How can a small protein grip a helical surface that is both greasy and charged? This site offers exposed aromatic and aliphatic side chains, which favor burial, alongside glutamates and an arginine, which need water or a polar partner. The target is a bacterial protein of the carboxymuconolactone decarboxylase family, and the binder is a 92-residue miniprotein. All structures and binding effects described here come from computation rather than experiment.

Target sequence: MAELTDDVLYGDVWERPELSKRDRSLVTVAALIALNRPDQLRSHLIRALENGVTQEELIETITHLAFYAGWPNAVNAINVAREVFEKK

Starting binder: SFEAYLSNGSDAVMDEFMRSAAKTLAYRYLAKVDASGDKSKKAKKAKAMYEEIINSDMSAKELFKLLRKAAKNMPPEDRKEAEETLDFMLNN

The two are predicted to dock like this:
């Protein structure tokens, strides 16, 4: 069930040309920050880097959302980002 | 130690985030000074300090020290909010 849902989401929606994978990653990261979903955020930060979003751009996205989604959400997000960016 | 802290790299990400946040606040408060129409010596000093924050490569710690000094020079109606925002951000 979860695997079939992932096949539809990542095999169809993410491949549609109306939004690039890069843009889809930024939208997804922004939504997870605003919803305060740090555990789900981790995998999508990794995917965003794979889709060509830079670390600097992700830090700026978190800064931007500090002033729209709230400071505590941004702090949670930047702490996840620190863990992701320091793994090699 | 402080040197161990700087060599880990984990603080580079936090420093970049906090520097970006400090500059965002400086832009916001500069706009408030401009909108106030306050031409006083204190308002001109605050404006100059916010411009320095925006254009500098200082550490987040140094930028937030400057933000506190600039906040004390804000027009009275904005001063308390500016200082309380900085206290909240630095304590969380």
């Amino acid at each position: 069930m979860a695997e079939l849902t992932d096949d539809v989401l990542y095999g169809d929606v993410w491949e549609r040309p109306e939004l690039s994978k890069r843009d889809r990653s930024l939208v997804t990261v922004a939504a997870l920050i605003a919803l305060n979903r740090p555990d789900q955020l981790r995998s999508h930060l990794i995917r965003a880097l794979e889709n060509g979003v830079t670390q600097e751009e992700l830090i700026e996205t978190i800064t931007h959302l500090a002033f729209y989604a709230g400071w505590p959400n941004a702090v949670n997000a930047i702490n996840v980002a620190r863990e992701v960016f320091e793994k090699k | 130690s402080f040197e161990a802290y700087l060599s880990n790299g984990s603080d580079a990400v936090m420093d970049e985030f906090m520097r970006s946040a400090a500059k965002t606040l400086a832009y916001r408060y500069l706009a408030k000074v401009d909108a106030s129409g306050d031409k006083s010596k204190k308002a001109k000093k605050a404006k100059a300090m916010y411009e320095e924050i925006i254009n500098s490569d200082m550490s987040a710690k140094e930028l937030f020290k400057l933000l506190r000094k600039a906040a004390k020079n804000m027009p009275p109606e904005d001063r308390k909010e500016a200082e309380e925002t900085l206290d909240f951000m630095l304590n969380n």

In the starting model, binder helix 2 lies along the site. Its Val13, Met14 and Phe17 cover a patch that includes target Ile59, Ile62 and Ile78, while binder Met18, Ala21, Phe88 and Met89 gather around target Trp71. Every mutation is in the binder, and each mutant is compared with the parent sequence, meaning the best design so far.

What happens with F17L+M18L+F88L?

Result: The mutant is predicted to be severely damaging, and no reliable complex emerges. In the parent, Phe17 reaches target Ile62, Thr63, Trp71, Ala74 and Ile78. Met18 touches target Trp71, and Phe88, in helix 5, touches Trp71 and Pro72. Leucine keeps these positions nonpolar but changes their shape, so greasiness alone appears insufficient. No single mutation can be blamed.

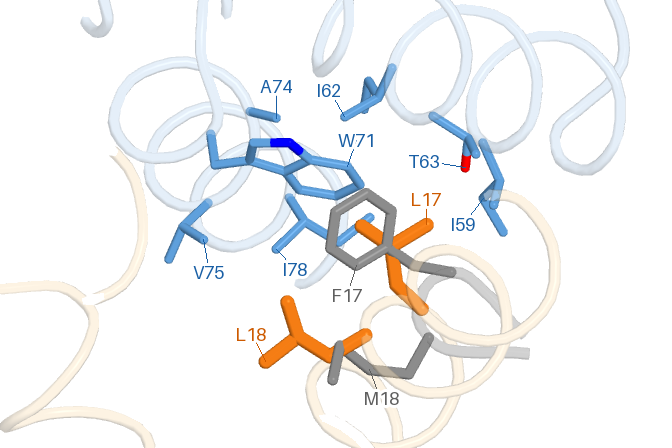
F17L and M18L near target Ile62, Trp71 and Ile78, with old side chains in gray, new ones in orange and target residues in blue. These views use one predicted model apiece and draw its polar contacts as dashes; the text goes by what most predictions agree on, which may be fewer bonds.

What does F88M do on its own?

Result: It is predicted to be neutral, and the parent stays. Met88 keeps the contact with target Trp71 but gives up Pro72, while binder Asn92 now also meets Trp71. A flexible nonpolar chain can evidently stand in for the ring here.

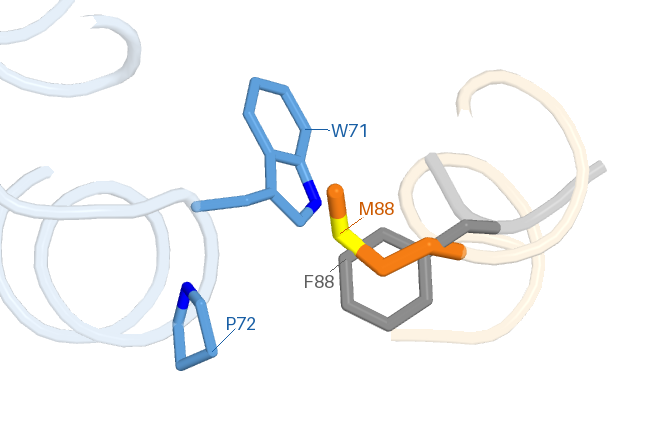
F88M beside target Trp71 and Pro72.

How does M89D fare in helix 5?

Result: Predicted binding is far weaker, with no dependable placement of the binder. Met89 rests against target Trp71. Aspartate is shorter and charged, so it probably removes nonpolar contact while being costly to strip of water.

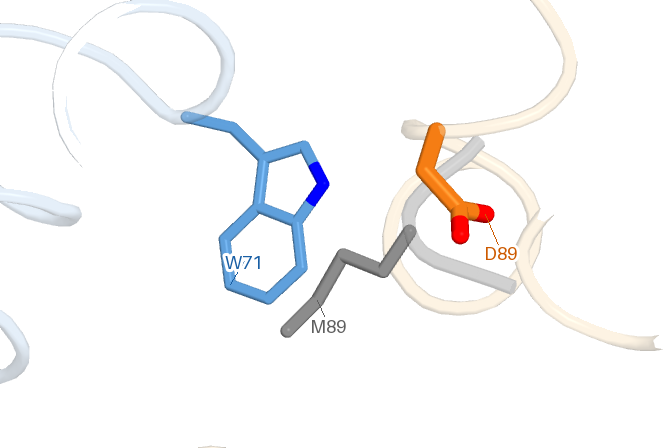
M89D near target Trp71, with the mutant laid onto the parent's pose.

What is the effect of N8D in helix 1?

Result: The mutant underperforms in silico. It turns an amide into a negative charge, but neither residue makes a persistent contact with the target, so the contacts leave the loss unexplained.

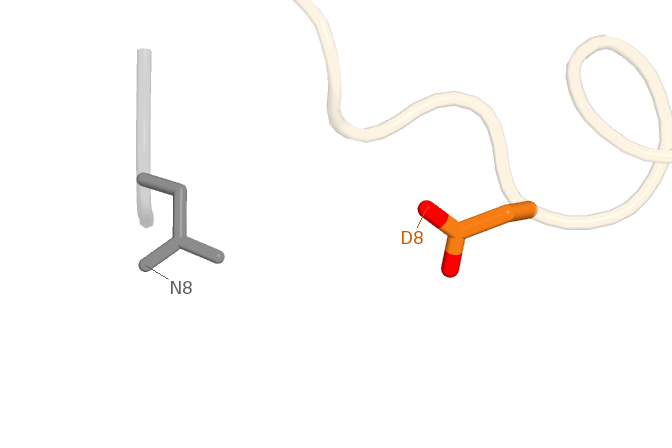
N8D with the parent binder laid onto the new pose, and no target residue close enough to draw.

What follows from F17Y+M18F+T24E in helix 2?

Result: The combination is predicted to be strongly deleterious and yields no trustworthy complex. It adds a hydroxyl to Phe17 in its largely nonpolar pocket, stiffens the side chain at 18 beside target Trp71, and puts a charge where Thr24 touches target Phe67. Any of these could be responsible.

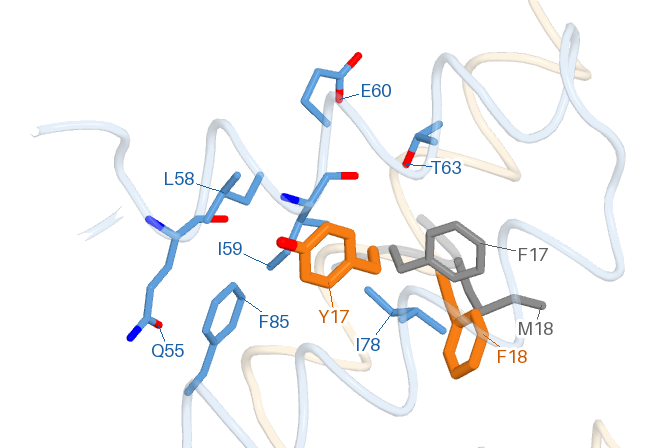
F17Y and M18F laid onto the parent's pose, near target Ile59, Thr63 and Ile78.

How does S20R+N73Y+F88M compare?

Result: It outperforms in silico and becomes the parent sequence. Ser20 hydrogen-bonded to target Glu60 and Thr63. Arg20 instead forms salt bridges with target Glu56 and Glu60, hydrogen-bonds to the Glu56 backbone, and lays its stem across Ile59 and Thr63. Position 73, in helix 4, stays clear of the target, and Met88 again keeps Trp71 while losing Pro72. Arginine is the likeliest contributor, although this mutant does not isolate it.

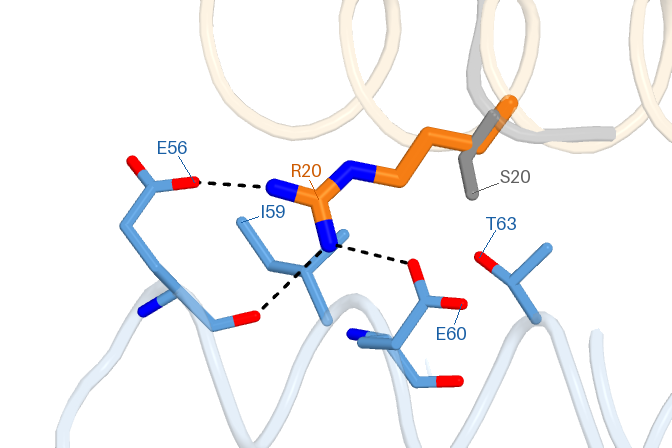
S20R with target Glu56, Ile59, Glu60 and Thr63.

What does Y27A do in helix 2?

Result: It is predicted to be beneficial and is carried forward. Neither tyrosine nor alanine holds a lasting target contact here, but neighboring binder Arg28 now reaches target Phe67. Removing the ring may let the helix settle differently, an indirect effect at most.

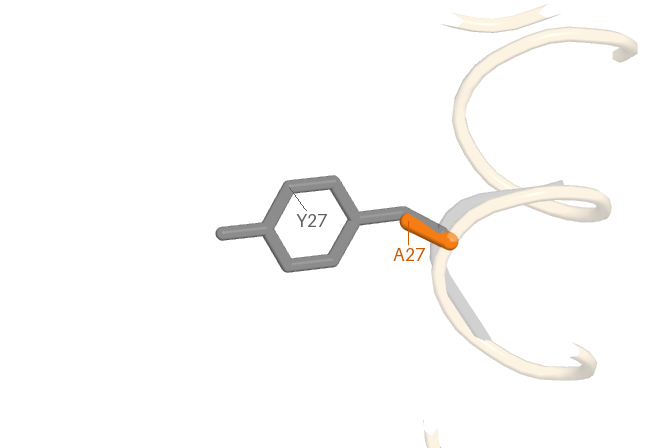
Y27A, with no target residue near enough to be shown.

What comes of F2H+E16D+M89L?

Result: Predicted binding is much weaker. In helix 1, Phe2 touched target Trp71 and Val75, and the more polar His2 holds neither. Asp16 touches target Ile59, whereas Glu16 sat near the like charge of target Glu56. Leu89 still meets Trp71 but loses the backbone hydrogen bond that Met89 made to it.

Elsewhere, binder Met18 leaves Trp71, and Arg20 loses both Thr63 and the Glu56 backbone. New contacts from binder Leu25 to Trp71 and from Met88 to Pro72 apparently do not compensate. The changes are too widespread to assign to one mutation.

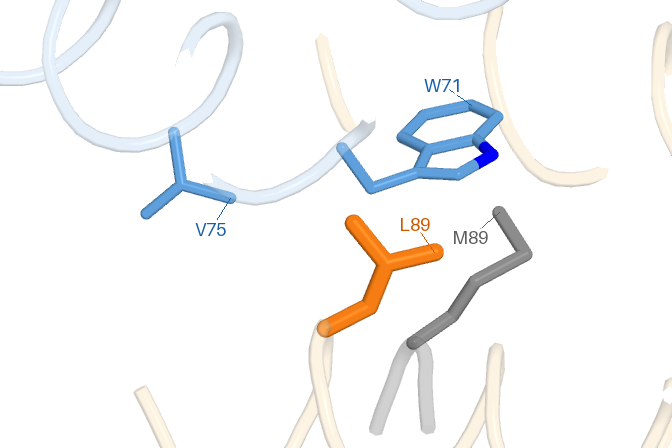
M89L beside target Trp71 and Val75.

What about F2M+R20V+L25M?

Result: This mutant underperforms badly in silico, without a credible bound arrangement. Valine cannot reproduce the salt bridges from Arg20 to target Glu56 and Glu60, which makes it a natural suspect. However, the ring of Phe2 against target Trp71 and Val75 is also replaced, as is Leu25, which only grazes target Phe67.

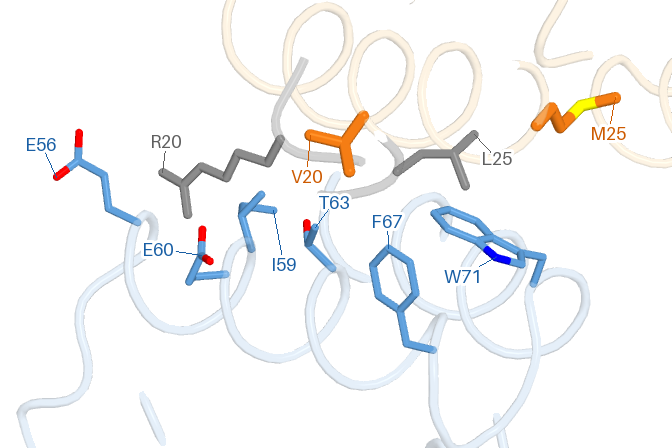
R20V and L25M with target Glu56, Glu60, Phe67 and Trp71.

What is the effect of R20T?

Result: It is predicted to be highly damaging, and the binder finds no reliable position. Threonine can hydrogen-bond, but it lacks the charge and reach with which arginine engages both target Glu56 and Glu60. Its branched side chain is also less favorable in a helix.

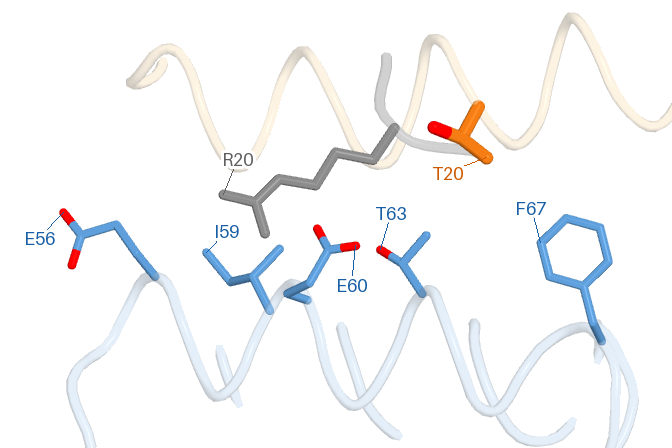
R20T near target Glu56, Ile59, Glu60 and Thr63.

How does the charge reversal E16R fare?

Result: Predicted binding is far weaker. This is surprising, because Glu16 lies near the like-charged target Glu56, and Arg16 replaces that repulsion with a salt bridge and close contact. The contacts do not explain the loss. Competition with binder Arg20, one helical turn away, is a possibility, but an added salt bridge is clearly no guarantee.

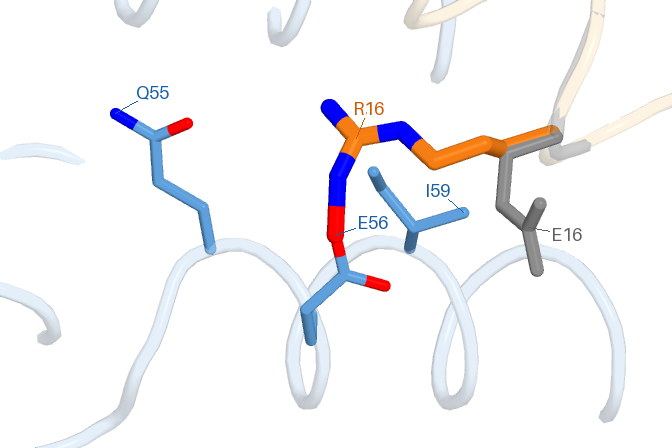
E16R beside target Gln55, Glu56 and Ile59.

What does the reversion R20S do?

Result: It is predicted to be strongly deleterious. Ser20 hydrogen-bonds to target Glu60 and touches Thr63, but the salt bridges and the contacts with Glu56 and Ile59 disappear. Binder Met89 also loses its backbone hydrogen bond to target Trp71. This single mutation isolates the value of Arg20 in the parent, which probably comes from both its charge and its length.

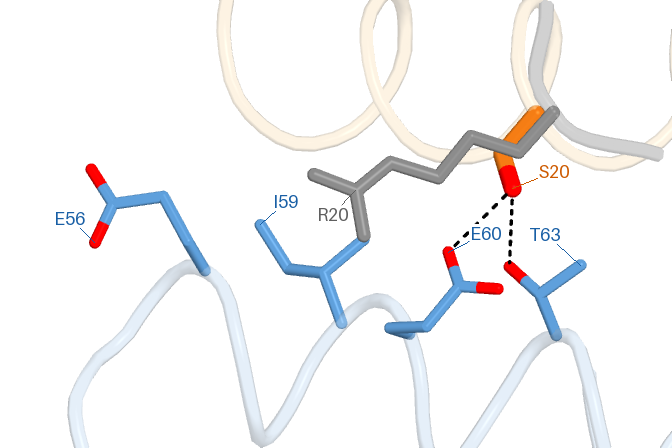
R20S with target Glu56, Ile59, Glu60 and Thr63.

How does V13P+F17L+R28Q behave?

Result: The mutant falls far short in silico and gives no dependable complex. Val13 normally nestles among target Ile59, Ile78, Arg82 and Phe85, and proline may distort the helix there. Leu17 removes the ring from the neighboring pocket, while Gln28 replaces an arginine that touches target Phe67. Their effects cannot be separated.

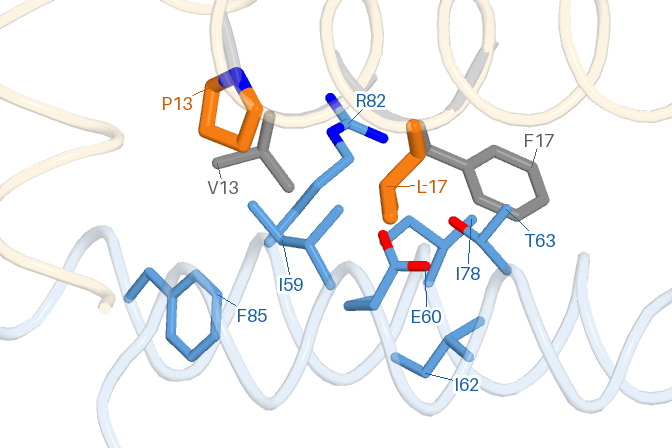
F17L and V13P laid onto the parent's pose, near target Ile59, Ile62, Ile78 and Phe85.

What does F2M do alone?

Result: It is predicted to be advantageous and joins the parent sequence. Met2 keeps target Val75 but loses Trp71 in this model, and binder Arg28 leaves target Phe67. A flexible chain may fit more easily, though the contacts do not account for the gain. The poor showing of F2M+R20V+L25M therefore more likely arose from its other mutations.

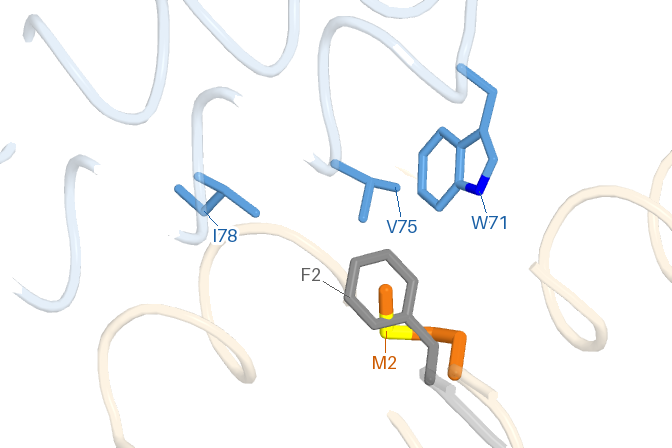
F2M near target Trp71, Val75 and Ile78.

What happens with E16R+R20I+A21E?

Result: Predicted binding is much weaker, and no reliable complex forms in the model. Ile20 cannot make salt bridges to target Glu56 and Glu60, and Glu21 puts a larger, charged group where alanine sat against target Trp71. E16R, near target Glu56, was already unfavorable alone, so the cost of A21E remains unknown.

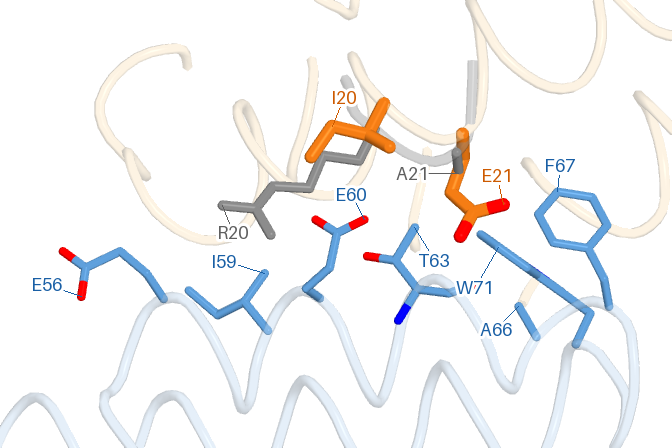
R20I and A21E with target Glu56, Glu60, Phe67 and Trp71.

What is the outcome of F17Y+R20E+L25D?

Result: It is predicted to be severely deleterious, leaving the binder without a convincing placement. Glu20 would face target Glu56 and Glu60 with repulsion in place of attraction. Tyr17 adds polarity to the pocket by target Ile62 and Ile78, and Asp25 charges a position with no regular target contact. Several causes are plausible.

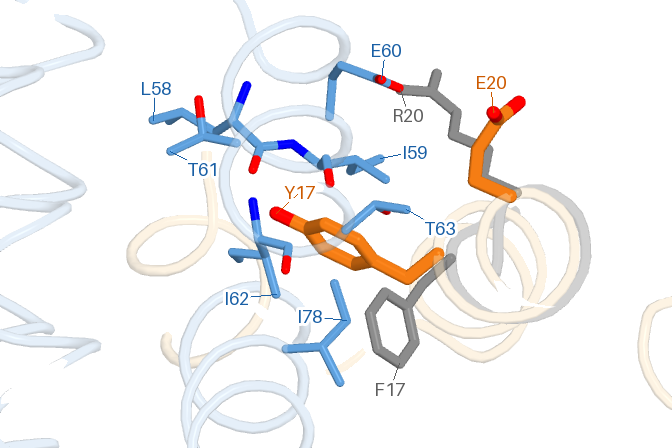
F17Y and R20E laid onto the parent's pose, near target Ile59, Glu60, Ile62 and Thr63.

What does F17Y do by itself?

Result: It underperforms drastically in silico, with no trustworthy complex. The only addition is a hydroxyl, so the pocket formed by target Ile62, Thr63, Trp71, Ala74 and Ile78 probably lacks room or a hydrogen-bond partner for it. This mutation could suffice to explain the losses in both combinations containing it.

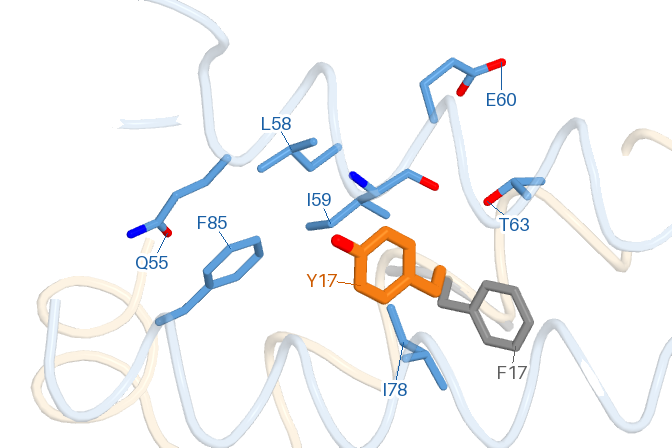
F17Y laid onto the parent's pose, near target Ile59, Thr63 and Ile78.

How does M14L compare in helix 2?

Result: It is predicted to be tolerated, with no clear gain, and the parent is kept. Leucine preserves methionine's contacts with target Ile78 and Arg82, suggesting that either nonpolar shape serves. Binder Tyr5 loses its hydrogen bond and contact with Arg82 at little apparent cost.

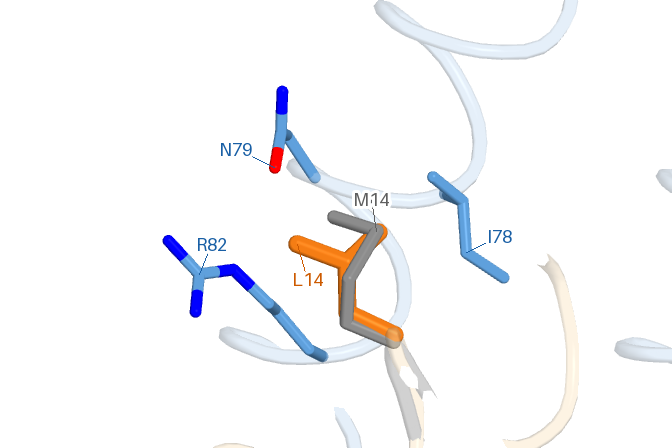
M14L beside target Ile78, Asn79 and Arg82.

What results from A21S+E77K+N91S?

Result: Predicted binding is stronger, and the mutant becomes the parent sequence. Ser21 stays small and touches target Trp71 as alanine did. Positions 77 and 91, in helix 5, have no sustained target contact before or after. Binder Asn92 gains contact with Trp71, while Tyr5 releases target Arg82. These shifts do not clearly explain the gain, and no single mutation earns the credit.

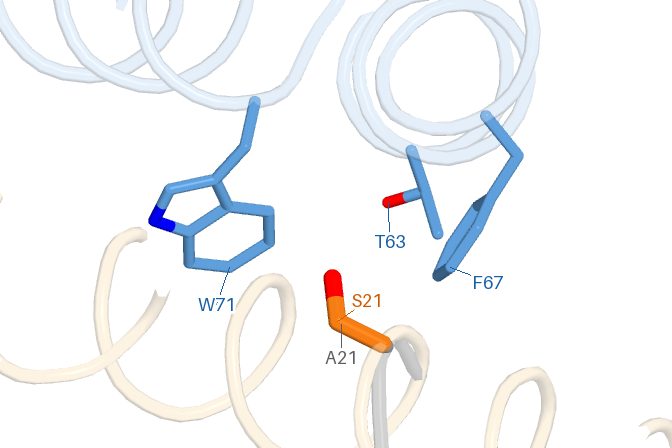
A21S near target Thr63, Phe67 and Trp71.

The best design overall carries F2M+S20R+A21S+Y27A+N73Y+E77K+F88M+N91S. It far outperforms the starting binder in silico, and its interface is predicted with confidence.

Final binder: SMEAYLSNGSDAVMDEFMRRSAKTLAARYLAKVDASGDKSKKAKKAKAMYEEIINSDMSAKELFKLLRKAAKYMPPKDRKEAEETLDMMLSN

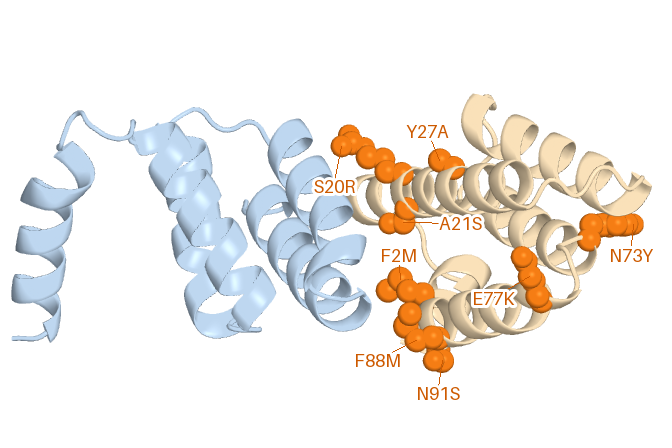
The final complex, with the target in pale blue, the binder in pale orange and side chains that differ from the start as orange spheres.

For this target, the predictions favor a helix that combines close nonpolar fit with a well-placed positive charge. The best-supported choices are phenylalanine at binder position 17, in the pocket between target Ile62, Trp71 and Ile78, and arginine at 20, spanning target Glu56 and Glu60. Binder Val13 and methionine or leucine at 14 cover the patch around target Ile78. Nearby, binder Asp11 forms a salt bridge with target Arg82, though its value is untested.

Around target Trp71, the favored design places methionines at binder positions 2, 18, 88 and 89, with a small residue at 21 and Asn92 alongside. Met2 also reaches target Val75, and Thr24 meets target Phe67. The predictions argue against tyrosine at 17, short side chains in place of Arg20, aspartate at 8 or 89, and arginine at 16, however attractive its salt bridge looks.